Target, bleomycin resistance protein from bacteria: MTMDKSPALKNINPMIPAGSDMEKAITFYEQQLGFTTIHQEGDPLSMAIVQRDGATIFLLHNNDQQLAEWTTFRVLVDGVEQLYTEFLAKGGQMIHPNGKLETKPWGMKEFAVIDPAGVCITFYEPAN

Starting design, a 75-residue minibinder: SLTRFLRELLRANGYTDAAVDAILEYFRKKYPDFFDAIMGAKNVEELIAAMKAAGSDSPENKKAMDEFKMVIGNF

In silico complex, binder last:
Amino acid sequence: MTMDKSPALKNINPMIPAGSDMEKAITFYEQQLGFTTIHQEGDPLSMAIVQRDGATIFLLHNNDQQLAEWTTFRVLVDGVEQLYTEFLAKGGQMIHPNGKLETKPWGMKEFAVIDPAGVCITFYEPAN
Amino acid sequence: SLTRFLRELLRANGYTDAAVDAILEYFRKKYPDFFDAIMGAKNVEELIAAMKAAGSDSPENKKAMDEFKMVIGNF
Repeated sequence: MTMDKSPALKNINPMIPAGSDMEKAITFYEQQLGFTTIHQEGDPLSMAIVQRDGATIFLLHNNDQQLAEWTTFRVLVDGVEQLYTEFLAKGGQMIHPNGKLETKPWGMKEFAVIDPAGVCITFYEPAN
Repeated sequence: SLTRFLRELLRANGYTDAAVDAILEYFRKKYPDFFDAIMGAKNVEELIAAMKAAGSDSPENKKAMDEFKMVIGNF
């Protein structure tokens, strides 16, 4: 039994620009990245929430391509090599051409994908 | 120093001091033109402007910019 409870931040759930074609974005996250859509909103669609394991992403209708191209984030993964193999088995077209799986000198094994809007997601794992 | 802001930005991304050193050395060796273009940035606005300008200059600088964006996404 602890004598003290300190607050702890647990998660961040990013909201990202998904481009003008929300159906294309949702299909990409489901079919290419293995996410499940847990919420959709708007007619026409203006927002969707997609989730895989502990990763939750809010997809927002937004056709500002510059905003999307400068939106980037990193996802800590348990089993990054297995995830990369899974994506390759789906065709691998989502893999960023400059972000193939590699163990980096800063101690991370990582690869990157690029979504239809131009958002870059880097999946990483400590190399040991 | 010239790389003070870059080091603070990478530290804010959760990298240890050793990892920050490794990242900067990787870019310095592999992408010297890109590194020279961005190393003196003093804030995010200057960094983004420098990255955009360098990325427009050559395919190699564009590749460097793409890779650097992958590194700085851990805020």

The site spanned a strand surface of the target, including Arg74, Ala112 and Cys120, together with helical Trp70 and the loops carrying His96, Asn98 and Trp106. Binder helix 2 lay against Trp106, helix 4 met Trp70, and helix 5 touched both tryptophans and the surface between them. All structures and outcomes described here came from computation, and none was measured in an experiment. Every change refers to a binder residue.

## Trial 1: Ile48Arg

The model indicated that Ile48Arg strengthened the interface. Both side chains at this helix 4 position packed against target Trp70, and with arginine present, binder Lys52 also hydrogen-bonded to target Gln66. Arginine can lay its chain and charged tip along an indole ring, which may explain the gain. This design became the current lead.

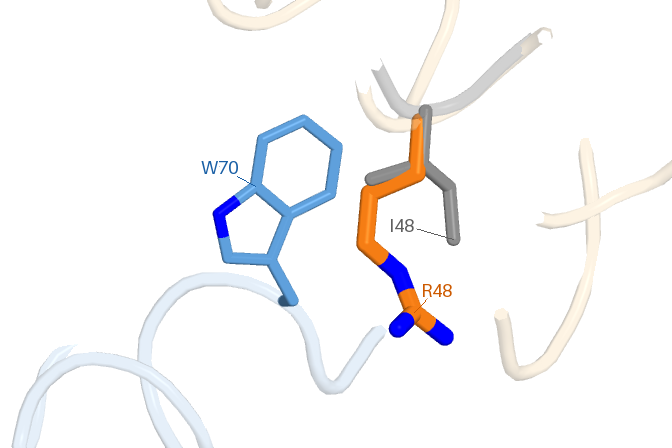
Ile48Arg beside target Trp70, with the old side chain in gray, the new one in orange and target residues in blue. Throughout, dashed lines are the polar contacts of just the one model drawn; only those that persist from model to model count as bonds in the text.

## Trial 2: Phe75Gln

With Phe75Gln, the binder was predicted to bind about as strongly as the current lead. The terminal phenylalanine had rested on target Trp70, whereas glutamine found no lasting partner, and the bond from binder Lys52 to target Gln66 disappeared. Neither contact appeared essential. The change was not kept.

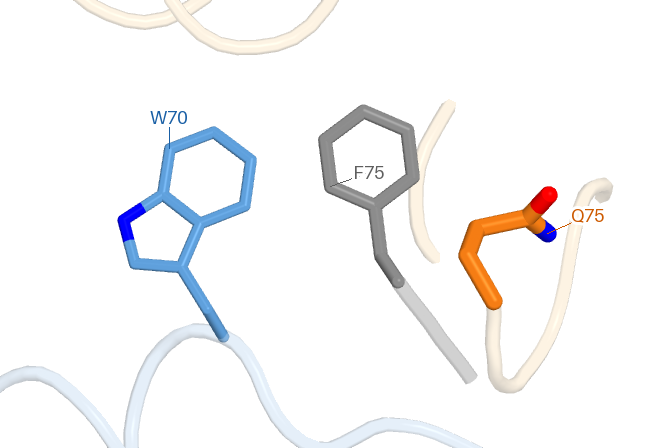
Phe75Gln near target Trp70.

## Trial 3: Met70Tyr

The Met70Tyr mutant was expected to bind far less avidly than the current lead. Binder Met70, in helix 5, nestled among target His96, Asn98, Gly99, Ala112 and Cys120, with its backbone bonded to Arg74. Tyrosine retained these contacts and added hydrogen bonds to His96 and the Gly99 backbone, although the binder's Lys52 bond lapsed. The cost of fitting and burying the hydroxyl may have outweighed its new bonds. Methionine stayed.

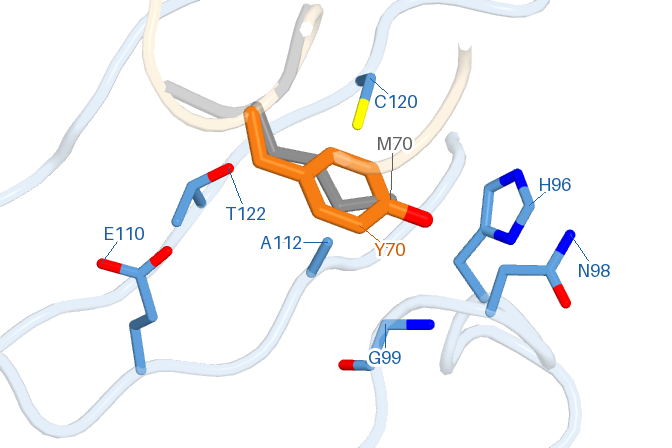
Met70Tyr among target His96, Asn98, Gly99, Glu110, Ala112, Cys120 and Thr122.

## Trial 4: Asp66Val

Asp66Val likely disfavored complex formation, and by a large predicted margin. In helix 5, aspartate had packed on target His96 and hydrogen-bonded to Asn98. Valine, with no polar side-chain atoms, kept only the packing. Binder Lys69 also lost its backbone bond to target Thr72, and binder Lys52 its bond, suggesting that the aspartate helped seat the binder. The change was dropped.

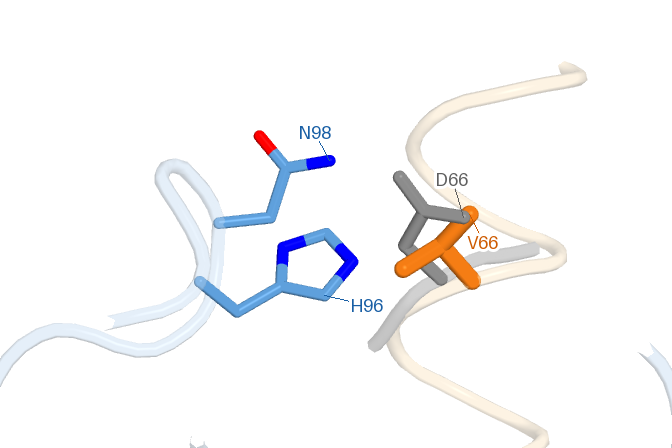
Asp66Val beside target His96 and Asn98.

## Trial 5: Met70Phe

Predicted affinity for Met70Phe was essentially unaltered. Phenylalanine reproduced methionine's contacts, while binder Tyr26 gained a hydrogen bond to target Lys104 and binder Lys52 lost its bond. The pocket thus seemed to have room for a ring, pointing to the hydroxyl as tyrosine's liability. The current lead stood.

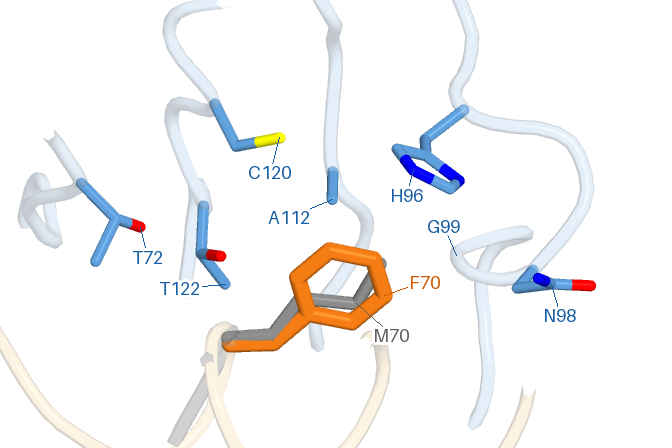
Met70Phe among target Thr72, His96, Asn98, Gly99, Ala112, Cys120 and Thr122.

## Trial 6: Lys52Leu

The predicted effect of Lys52Leu was that binding became neither stronger nor weaker. Leucine in helix 4 packed on target Trp70 as lysine had, but could not hydrogen-bond to target Gln66. That bond apparently contributed little, so its loss was a poor explanation for other outcomes. Lysine was retained.

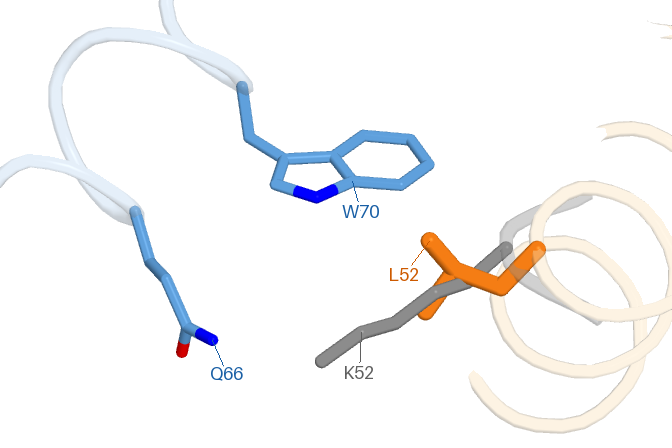
Lys52Leu beside target Gln66 and Trp70.

## Trial 7: Asp66Tyr

According to the model, Asp66Tyr greatly weakened the interface. Like valine, tyrosine touched target His96 but gave up the hydrogen bond to Asn98. Binder Met70 also drew away from both of those residues, and the Lys52 bond vanished. The shared loss suggested that this position needed a compact hydrogen-bond acceptor. Aspartate stayed.

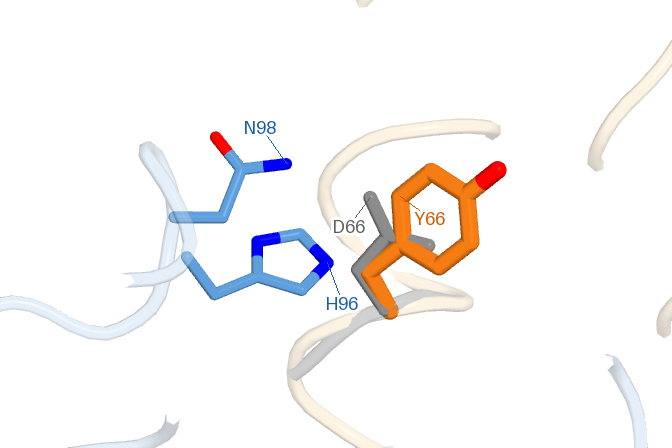
Asp66Tyr beside target His96 and Asn98.

## Trial 8: Lys52Gln

Carrying Lys52Gln, the binder was expected to hold the target about as strongly as before. Glutamine preserved the packing on target Trp70 but, though polar, made no bond to target Gln66. Charged, neutral polar and nonpolar side chains therefore seemed interchangeable here. The current lead was unchanged.

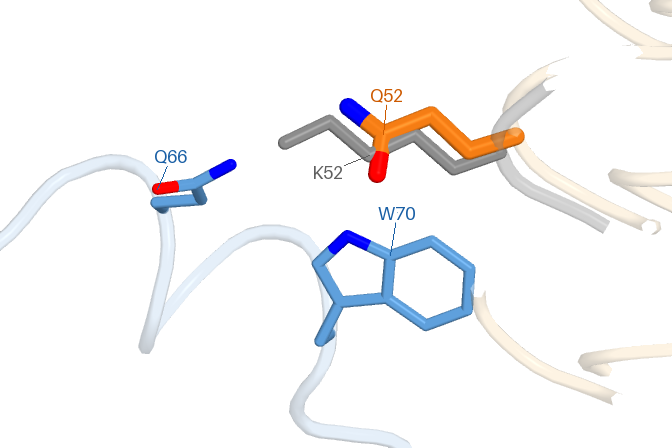
Lys52Gln beside target Gln66 and Trp70.

## Trial 9: Gly73Leu

The Gly73Leu mutant was predicted to bind much as the current lead did. Glycine, in the binder's terminal loop, had only grazed target Thr72. Leucine reached target Phe73 and Arg74, and binder Ile72 gained a backbone hydrogen bond to target Thr72. The added contacts brought no evident benefit, and the change was not adopted.

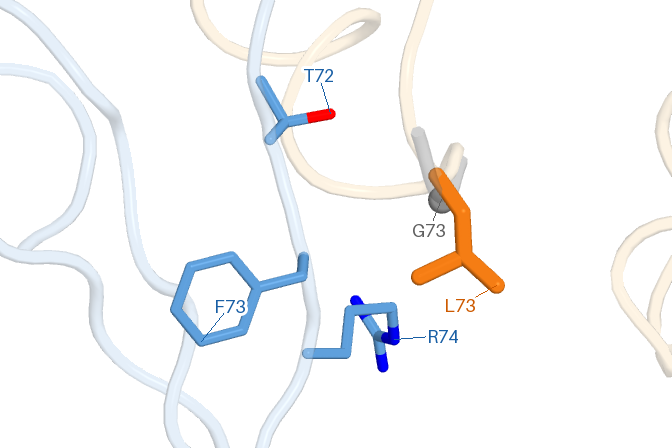
Gly73Leu beside target Thr72, Phe73 and Arg74.

## Trial 10: Met70His

In the model, Met70His disfavored complex formation. Histidine still packed on target His96, Ala112 and Cys120, and its backbone bonded to Thr122 as well as Arg74, but it no longer reached Asn98 or Gly99. Binder Asp66 gained packing on target Asn98, and the Lys52 bond was absent. A shorter, polar side chain probably suited the pocket less well than methionine or phenylalanine. It was set aside.

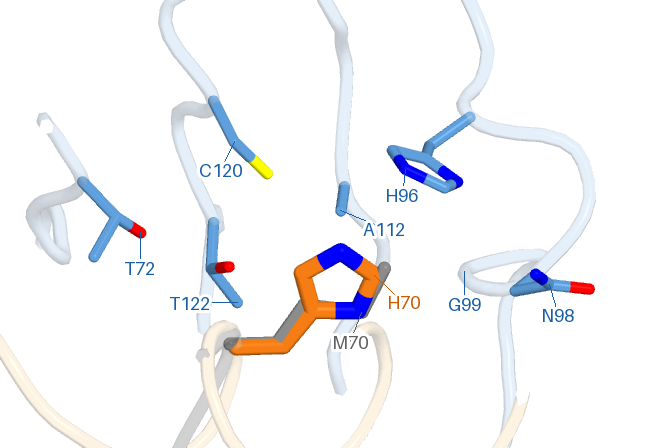
Met70His among target Thr72, His96, Asn98, Gly99, Ala112, Cys120 and Thr122.

## Trial 11: Tyr26Met

Predicted affinity for Tyr26Met was compromised. Both residues, in helix 2, packed on target Pro105 and Trp106, so the contact partners alone did not explain the decline. A flat, rigid ring may have matched proline and tryptophan better than a flexible chain did. Tyrosine remained.

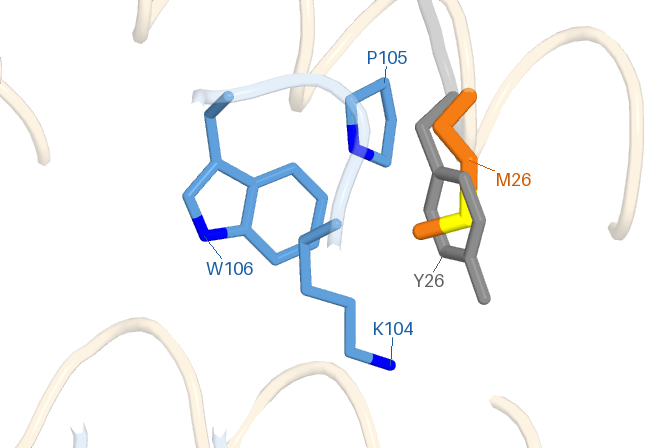
Tyr26Met beside target Lys104, Pro105 and Trp106.

## Trial 12: Met65Lys/Glu67Asn

The predicted effect of Met65Lys/Glu67Asn was much weaker binding. In helix 5, Met65 had packed on target Trp70, which lysine no longer held. Glu67 had formed a salt bridge with target Lys104, whereas asparagine bonded to the target's Asn98 backbone. Binder Lys52 lost its target contacts, and binder Lys69 its backbone bond to target Thr72. Either change could have been responsible, and neither was kept.

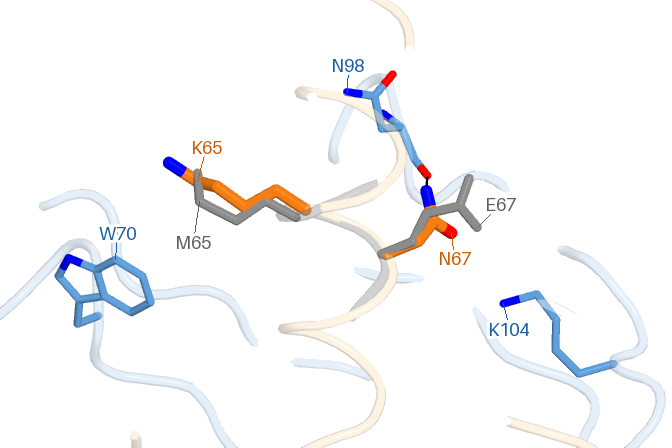
Met65Lys/Glu67Asn with target Trp70, Asn98 and Lys104.

## Trial 13: Ala19Leu

In the model, Ala19Leu weakened the interface. Alanine in helix 2 had scarcely reached target Trp106, while leucine packed against it, and binder Lys52 again lost its bond. The contacts gave no clear reason, though extra bulk may have crowded a ring already met by binder Ala22, Ile23, Tyr26 and Val71. Alanine stayed.

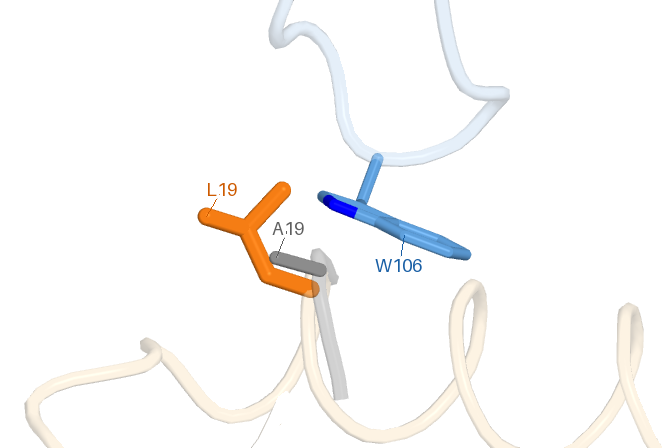
Ala19Leu beside target Trp106.

## Trial 14: Gly73Ser

With Gly73Ser, the binder was predicted to bind more strongly. Where glycine had just brushed target Thr72, serine packed on target Phe73 and hydrogen-bonded to the target's Arg74 backbone. Leucine had supplied packing without benefit, so a small polar group able to engage the strand's backbone was the probable advantage. This design became the current lead.

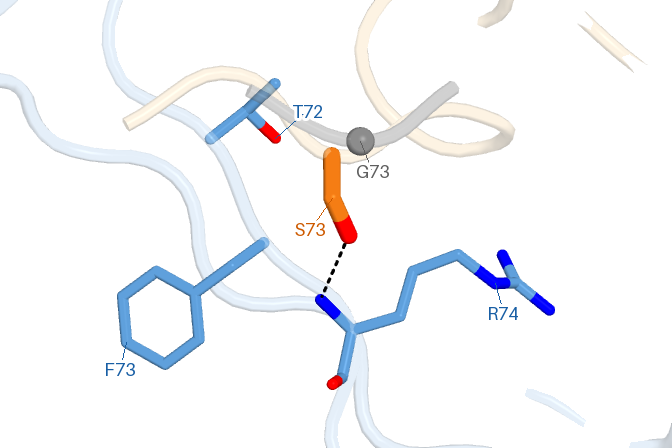
Gly73Ser beside target Thr72, Phe73 and Arg74.

## Trial 15: Ala41Val/Val44Asp

The Ala41Val/Val44Asp mutant was expected to bind more avidly than the current lead. Neither loop position 41 nor helix 4 position 44 had a persistent target contact, before or after, so contacts did not account for the gain. An indirect effect on the binder's fold or charge was possible, but could not be assigned to either change. Both were carried forward in the new current lead.

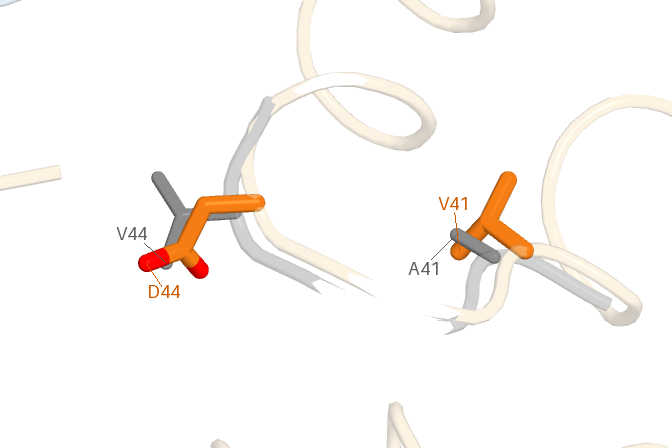
Ala41Val/Val44Asp, with no target residue close enough to be drawn.

## Trial 16: Val71Phe

Val71Phe was predicted to disfavor complex formation severely. Valine in helix 5 had packed on target Trp106. With phenylalanine, the model could not place the binder reliably, leaving the new contacts unknown. The ring may have been too large for the space beside the tryptophan. Valine was retained.

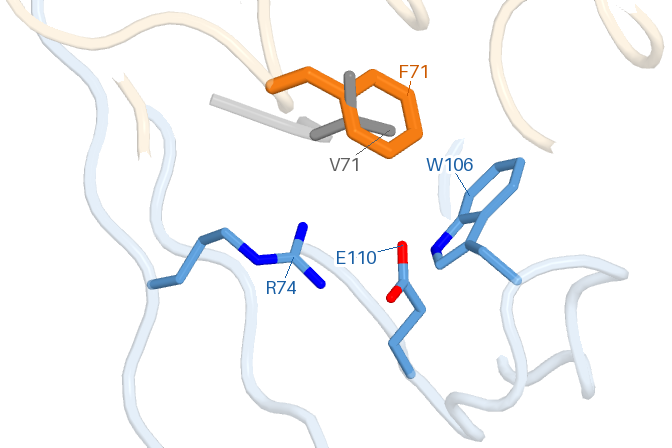
Val71Phe near target Arg74, Trp106 and Glu110.

## Trial 17: Tyr26Gln/Glu67Asp

Predicted affinity for Tyr26Gln/Glu67Asp was badly compromised. No dependable bound arrangement emerged, so the explanation remained tentative. The pair removed the ring that had lain on target Pro105 and Trp106 and shortened the acid that had reached target Lys104. Their separate effects were unresolved, and neither was kept.

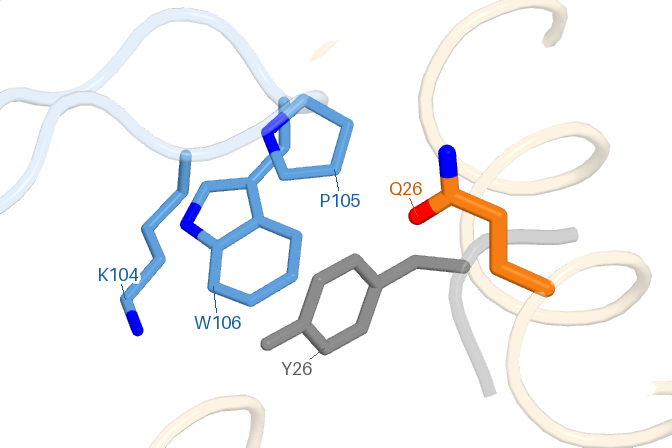
Tyr26Gln near target Lys104, Pro105 and Trp106.

## The resulting design

The overall best design, from trial 15, combined Ala41Val/Val44Asp/Ile48Arg/Gly73Ser: SLTRFLRELLRANGYTDAAVDAILEYFRKKYPDFFDAIMGVKNDEELRAAMKAAGSDSPENKKAMDEFKMVISNF

It was predicted to bind far better than the starting design, with a confidently modelled interface. Binder Asn74 made a backbone-to-backbone hydrogen bond with target Thr72, and the backbone of binder Met70 reached target Thr122, while binder Lys52 and Phe75 no longer made steady contact.

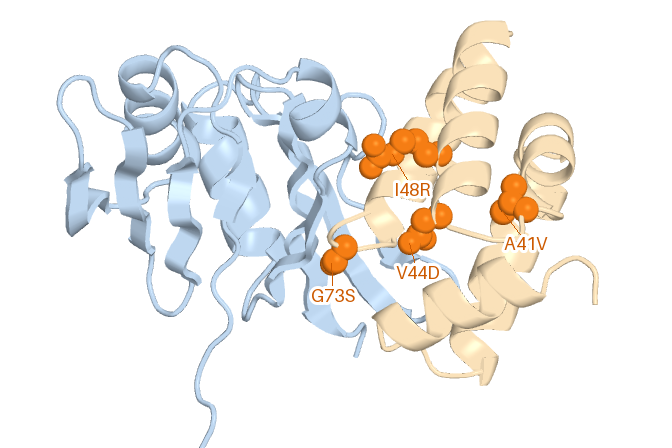
The whole final complex, with the target in pale blue, the binder in pale orange and side chains that differ from the start as orange spheres.

## What this target wants from a binder

The predictions favored a helix 5 with nonpolar methionine or phenylalanine at binder position 70, filling the pocket by target Ala112 and Cys120, and aspartate at 66 bonding to target Asn98. Around target Trp106, they favored tyrosine at binder position 26, compact valine at 71 and alanine at 19. Arginine at 48 suited target Trp70, and serine at 73 suited the backbone of target Arg74.

Binder Met65 on target Trp70 and binder Glu67 opposite target Lys104 seemed worth preserving, and the remote Val41/Asp44 pair worth including, though all were tested only in combination. Binder positions 52 and 75 tolerated the replacements tried. The predictions argued against polar rings at 70, losing the aspartate at 66 or the ring at 26, and adding bulk at 19 or 71.